User: The target is a GTP cyclohydrolase 1 type 2 homolog from Helicobacter, possibly one domain of it: MDTIQHLYNLCDFNSPFNTQESWDNSGLNIGSYTQDFEQIYLALELNWQIAHTMSPNSVILTHHPLFFKSIKNFDFTSYPANLASILIAKKCALIAMHTNFDKSHLNEFFTQKILGFEDFKQDGLMCWGEIASRPLESLVLELKAKLKLKYLRMSQTSEQVSKIFVICGSGFSQIATIAKIAPNDGLLISGDLKYHDAMIAKTLGLNLLEIPHYESEKYFTQIFDSILKNAGCQAIIADSKNPITYL

The starting design is a 68-residue minibinder: SAIEAAARREADALSREDYDHHPMGALLPPDASPGERRRFFRQMYDGVLAVLREMAAREEIRRQLRAL

The predicted pose of the binder on its target:
């Protein structure tokens, strides 16, 4: 029987928790470090089905924290405390691997292995590099085919691009920073594109491509399963489908 | 029932932990008062008890169905 502290240390060794963003809540979200566990689960995030079907005395490793910020009331009738109540009652724990894992593994894996930008490097919150200048439209069609997605959303400000920036999940808060580096020739690829993100980017001369949040982050379980197997651990992948359907 | 009593005992054990050092206390804001801290853990205790009661009731139903 291993303790949560031992698993936490394995996670920290592979993706140091102290490299997470200052606003983030990577680490132990539910349970105690001295708690034993018998089974590891992997998922993008905890949901109702996973909470009910997890074996007692287990730990789940997630990409998304269950608790993103401090709370004064443990309202067990509402998300997220309702799910936490189930895990606590089952003697289960949750460890989140969020922005530290984006930086150490996820962004680079998605950018290099999935999108095919093999020379790009992680730098801060994003994975980025340069390409020979090419038409944006042809690049987007190529990526759409590679990802096997029926729909992508974009906001175009130039015909050609030569610098590409990738942030898995939600990263359009970085538009202003990236536009300073790559005026008129940059492309930011991320998820959760909002109308006003596009308005800001058009003003600043930055092209935007939205890849759905789930589609860039779903590789979390695959990557971490490999980390655990290399350490002699076994896990159940409990992930579910994209909660958003495209028609 | 014996299942309900067991669920209550497990929830009561949780409520008697030292609130100052309980690991779930990390969810509270750093400036939470001692009263706010006690309320938070009481609410957590109530949630855990509700889940344990539901689990005990579901296990009793399953036991009855297997006996048919």
């Amino acid at each position: 029987m291993d303790t949560i502290q031992h698993l936490y240390n394995l996670c920290d060794f592979n993706s140091p928790f102290n490299t997470q963003e200052s606003w983030d809540n990577s680490g132990l979200n539910i349970g105690s470090y001295t708690q034993d566990f018998e089974q590891i689960y992997l998922a993008l995030e905890l949901n109702w089905q996973i909470a009910h079907t997890m074996s007692p005395n287990s730990v789940i490793l997630t990409h998304h924290p269950l608790f993103f910020k401090s709370i004064k009331n443990f309202d067990f009738t509402s998300y997220p405390a309702n799910l936490a109540s189930i895990l606590i009652a089952k003697k289960c724990a949750l460890i989140a691997m969020h922005t530290n894992f984006d930086k150490s593994h996820l962004n680079e894996f998605f950018t290099q292995k999935i999108l095919g930008f093999e020379d790009f490097k992680q730098d801060g919150l994003m994975c980025w590099g340069e390409i020979a200048s090419r038409p944006l439209e042809s690049l987007v069609l190529e990526l759409k085919a590679k990802l096997k997605l029926k729909y992508l959303r974009m906001s175009q400000t130039s015909e050609q691009v030569s610098k590409i920036f990738v942030i898995c999940g939600s990263g359009f808060s970085q538009i202003a920073t990236i536009a300073k580096i790559a005026p008129n020739d940059g492309l930011l690829i991320s998820g959760d594109l909002k109308y006003h993100d596009a308005m800001i980017a058009k003003t600043l001369g930055l092209n935007l491509l939205e890849i759905p949040h789930y589609e860039s982050e779903k590789y979390f379980t695959q990557i971490f399963d490999s980390i655990l197997k290399n350490a002699g651990c076994q896990a159940i992948i409990a992930d579910s489908k994209n909660p958003i359907t495209y028609l | 029932s014996a299942i309900e009593a067991a669920a209550r005992r497990e929830a009561d054990a949780l409520s008697r932990e030292d609130y100052d050092h309980h690991p779930m206390g990390a969810l509270l804001p750093p400036d939470a008062s001692p009263g706010e801290r006690r309320r938070f853990f009481r609410q957590m205790y109530d949630g855990v008890l509700a889940v344990l009661r539901e689990m005990a009731a579901r296990e009793e139903i399953r036991r009855q169905l297997r006996a048919l």

Where do they meet?

Expert: The binder's second helix and the following loop lie against target loops around I30 and F67 to K72. Its third helix runs past the target's N73, F74 and F76 to a helical patch from S85 to K90. Every structure and outcome here is computed, not measured.

User: Does I61R affect how the binder binds the target?

Expert: It seems to: predicted binding improves, and this design becomes the template, the basis for further substitutions. Neither side chain at this third-helix position keeps in touch with the target, so the contacts don't explain the gain.

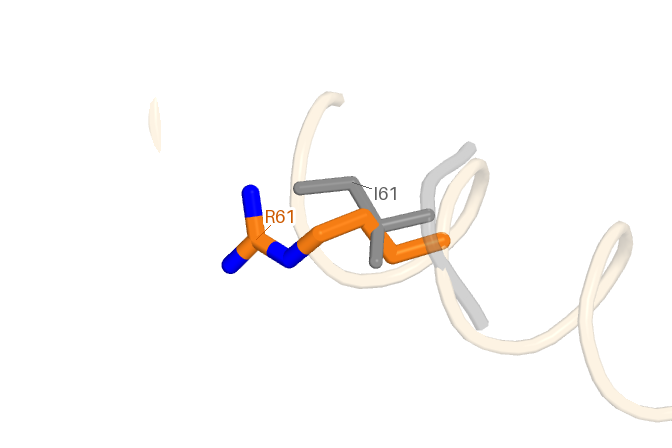
I61R, with no target residue near enough to draw; close-ups show old side chains in gray, new ones in orange and target residues in blue. In every panel, a dashed line is a polar contact in that particular model; the discussion ignores those that don't recur across predictions.

User: If we introduce F40I, should we expect improvement?

Expert: No, expect a steep decline. In the third helix, F40 rests against the target's I71 and F74, while isoleucine meets K72 instead. The binder's E36 also loses its salt bridge to that lysine. A shorter, branched side chain probably cannot replace the ring between those hydrophobic neighbors.

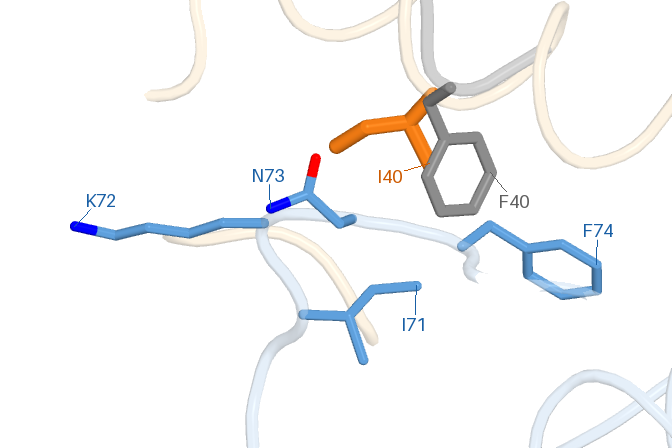
F40I beside target residues I71, K72, N73 and F74.

User: Relative to the template, is L28F+P29F a tighter or looser binder?

Expert: Looser, by prediction. In the binder's loop, position 28 goes from grazing the target to making a backbone hydrogen bond with its S70. Position 29 keeps the target's K72 but loses S70. Two bulky rings may suit this loop poorly, though their effects can't be separated.

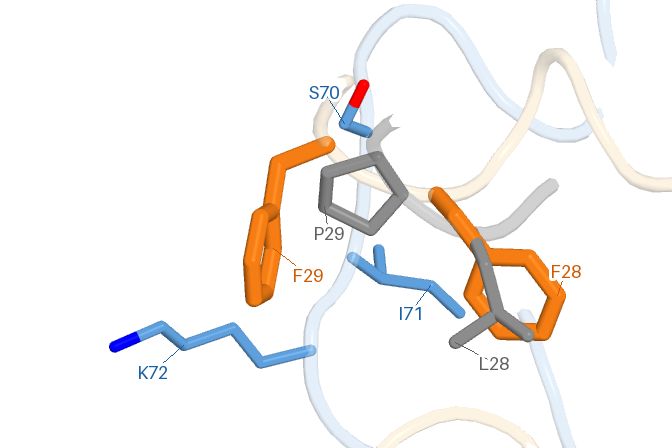
L28F+P29F beside target residues S70, I71 and K72.

User: Does L14F affect binding?

Expert: It seems to: modelled binding weakens. From the first helix, L14 touches the target's I88 and A89, whereas phenylalanine touches only I88. The ring may be too large to settle against both.

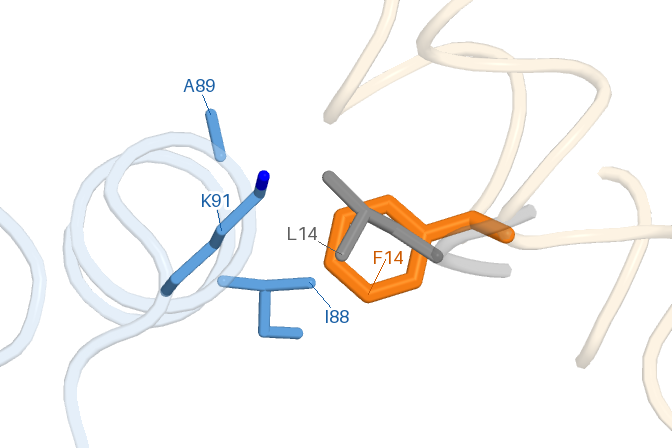
L14F beside target residues I88, A89 and K91.

User: Should we expect L27T to improve the binder?

Expert: No, expect a severe decline, with no reliably placed complex. L27, in the second helix, contacts the target's F67 and I71 and shares a backbone-to-backbone hydrogen bond with I71. Threonine is shorter and branches near the backbone, which might compromise both reach and helix shape, but its contacts are unknown.

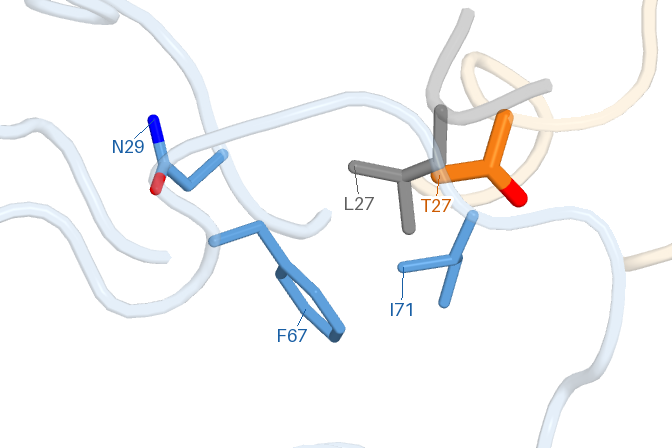
L27T laid onto the template's pose, with target residues N29, F67 and I71.

User: Is P29S tighter or looser than the template?

Expert: It is predicted to be looser. Serine keeps the target's K72 and adds a backbone hydrogen bond with I71, but gives up S70, as phenylalanine did. Proline's rigid ring may hold the loop in a shape worth more than an extra hydrogen bond.

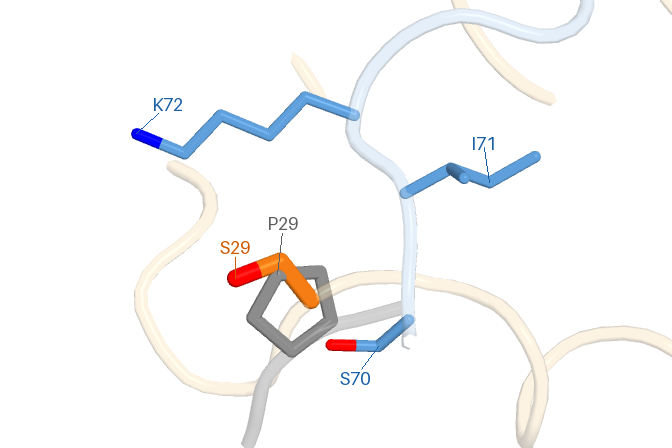
P29S beside target residues S70, I71 and K72.

User: Does P23A+G47A change binding?

Expert: It seems to: computed binding weakens sharply. Position 23, in the second helix, moves from the target's S32 to the target's L28. In the third helix, G47 only skims the surface, while alanine presses against the target's F74 and F76, and the binder's D46 loses F76. Crowding from the added methyl or loss of proline's rigidity could be responsible; neither substitution is tested alone.

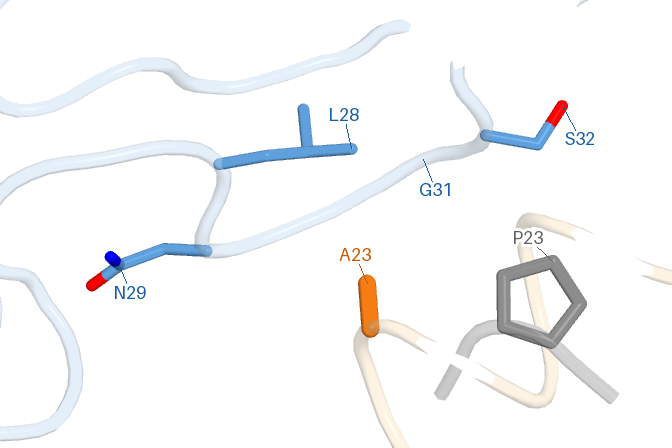
The P23A substitution beside target residues L28, N29, G31 and S32.

User: With F40L, should we expect improvement?

Expert: No, expect a large decline. Leucine touches the target's N73 in place of I71 and F74, and the binder's P23 and P29 lose contacts too. As with isoleucine, being hydrophobic is apparently not enough.

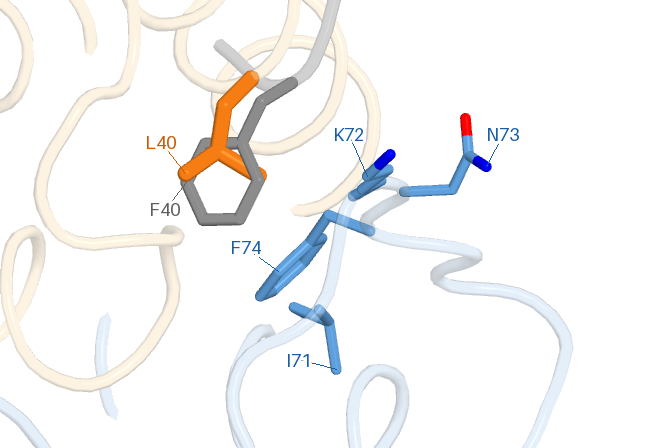
F40L beside target residues I71, K72, N73 and F74.

User: Is L14I+L27Q tighter or looser?

Expert: Neither; predicted affinity roughly matches the template, which stays unchanged. I14 keeps the target's I88 and A89 and adds K91. Q27 retains the F67 contact and the backbone bond to I71, while hydrogen bonding to the target's N25 and the backbone of N29. Unlike threonine, glutamine may be long enough to stand in for leucine and reach polar partners, although the two substitutions could be offsetting each other.

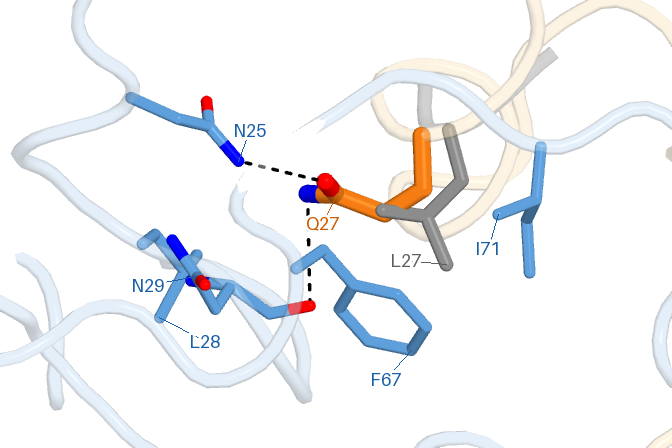
The L27Q substitution beside target residues N25, L28, N29, F67 and I71.

User: Does F40H affect binding?

Expert: It seems to: predicted binding weakens drastically, and the binder has no dependable placement. Histidine is aromatic but smaller and more polar than phenylalanine, so it is plausibly a poor partner for the target's I71 and F74.

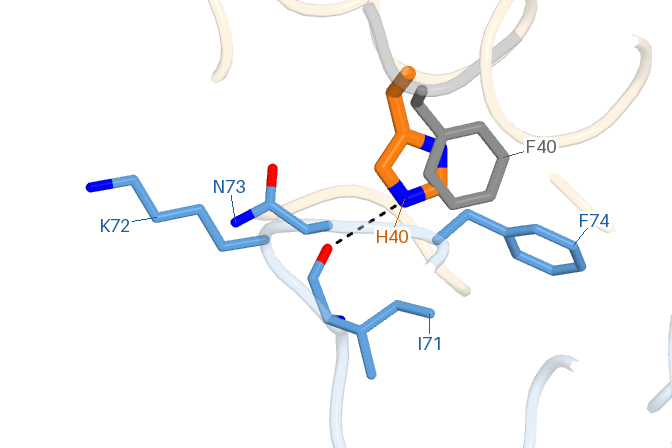
F40H with target residues I71, K72, N73 and F74.

User: If we introduce E36D+F40L, should the binder improve?

Expert: No, expect a major decline. Aspartate, one carbon shorter than glutamate, loses the salt bridge from the third helix to the target's K72. Leucine does reach the target's I71 and F74 here, so merely touching them is no guarantee. F40L fares very poorly alone, leaving the cost of E36D unclear.

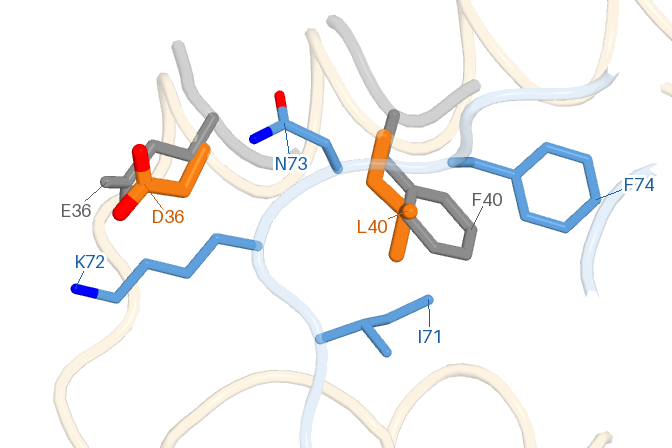
E36D+F40L beside target residues I71, K72, N73 and F74.

User: Is R39V+V48L tighter or looser?

Expert: Looser, in the prediction. Both positions are in the third helix. Residue 39 only brushes the target's N73 either way, while L48 keeps valine's contacts with I88 and A89 and adds S85. Leucine might crowd that patch, or valine at 39 might destabilize the helix; the contacts don't settle it.

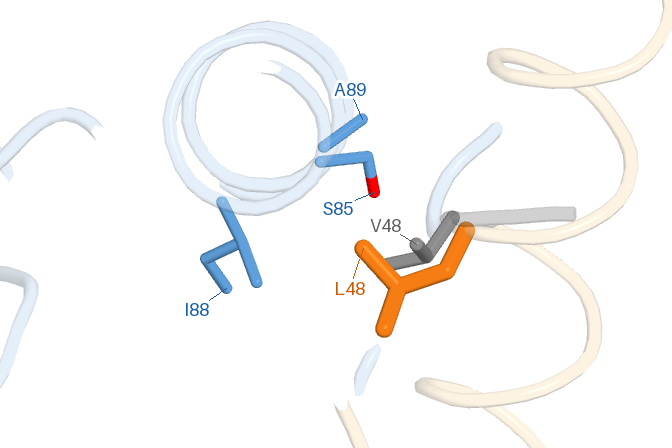
The V48L substitution beside target residues S85, I88 and A89.

User: Does L28K affect binding?

Expert: It seems to: modelled binding weakens greatly. The binder's L28 lightly touches the target's S70, I71 and K72, and lysine only grazes S70. Meanwhile the binder's P29 loses S70 and its E36 no longer nestles against K72. A positive charge near the target's K69 and K72 may unsettle this region.

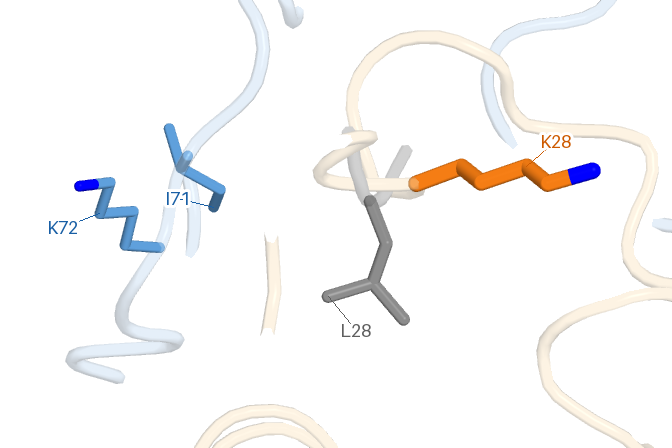
L28K beside target residues I71 and K72.

User: Should we expect improvement from M24I+L68Q?

Expert: Yes, improvement is expected, and this design becomes the template, with I61R retained. Position 24, in the second helix, trades the target's I30 and I88 for the aromatic F67 and F74. The binder's H22 gains contact with the target's I30 and a hydrogen bond to the G31 backbone, although P23, E36 and M44 each give up a contact.

Compact isoleucine may fit the two rings better than flexible methionine. Position 68, at the binder's tip, has no lasting target contact before or after, but without separate designs neither substitution can take the credit.

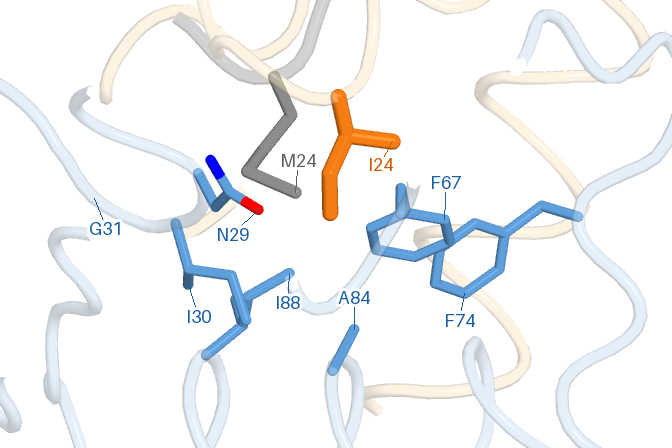
The M24I substitution among target residues N29, I30, G31, F67, F74, A84 and I88.

User: Relative to this template, is A13R+D18N tighter or looser?

Expert: Much looser, by prediction, and the binder adopts a different pose. Neither position 13 in the first helix nor 18 in the following loop holds onto the target, before or after. Both substitutions make the binder more positive, but direct contacts offer no explanation.

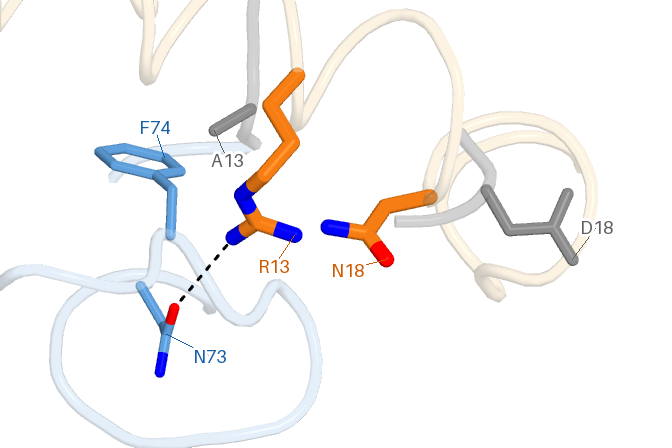
A13R+D18N with the template laid onto the new pose, showing target residues N73 and F74.

User: Does H22G affect binding?

Expert: It doesn't appear to in the prediction, and the template stays. Glycine drops this loop residue's contacts with the target's I30 and G31, including the hydrogen bond. The binder's P23 picks up I30 and its M44 regains I88, which may compensate.

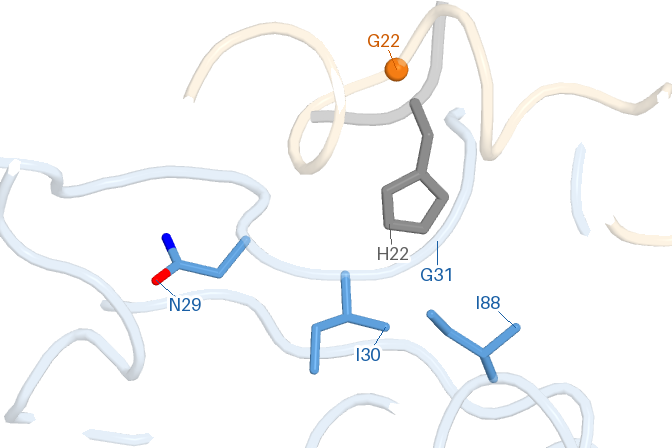
H22G beside target residues N29, I30, G31 and I88.

User: If we introduce D18N alone, should we expect improvement?

Expert: No, expect a sharp decline, so the earlier pair does not need A13R to fare badly. Neither residue at 18 engages the target, yet the pose shifts. The binder's E10 loses its salt bridge to the target's K91, L14 loses K91 too, and H22 loses I30. The aspartate's charge may help organize the binder's own loop, though that is only an inference.

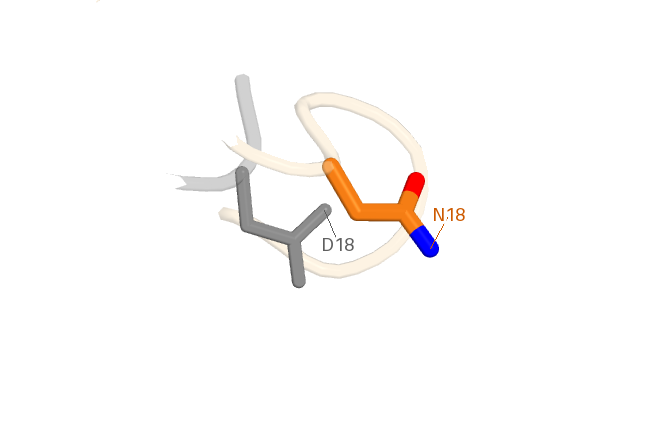
D18N with the template laid onto the new pose and no target residue near enough to draw.

User: Which design is best overall?

Expert: The one carrying M24I+I61R+L68Q. It is predicted to bind far better than the starting design, with a confidently modelled interface.

Its sequence is: SAIEAAARREADALSREDYDHHPIGALLPPDASPGERRRFFRQMYDGVLAVLREMAAREERRRQLRAQ

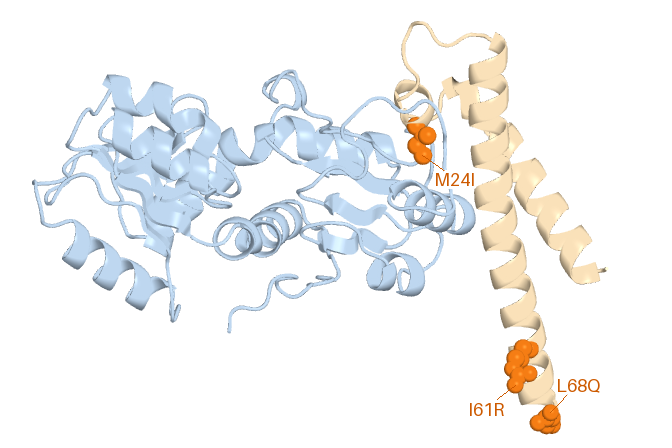
The final complex, with the target in pale blue, the binder in pale orange and side chains that differ from the start as orange spheres.

User: What does this target want from a binder?

Expert: The predictions favor hydrophobic cover for the target's F67, I71 and F74. The clearest preference is phenylalanine at binder position 40, where isoleucine, leucine and histidine all fare very poorly. I24 and L27 complete that cover, with position 27 bonding backbone to backbone with the target's I71. Glutamine is tolerated there alongside L14I, but threonine is not.

The binder's L14, V48, V51, L52 and M55 supply aliphatic side chains to the target's S85 to K91 stretch, and designs with larger residues at 14 or 48 decline. Among polar contacts, the binder's Q43 hydrogen bonds to the target's N73 and the F74 backbone, and its E10 pairs with the target's K91, while H22 appears dispensable.

The predictions also favor keeping the binder's P29 and D18, even though D18 is outside the interface, and avoiding lysine at 28, paired rings at 28 and 29, and paired alanines at 23 and 47.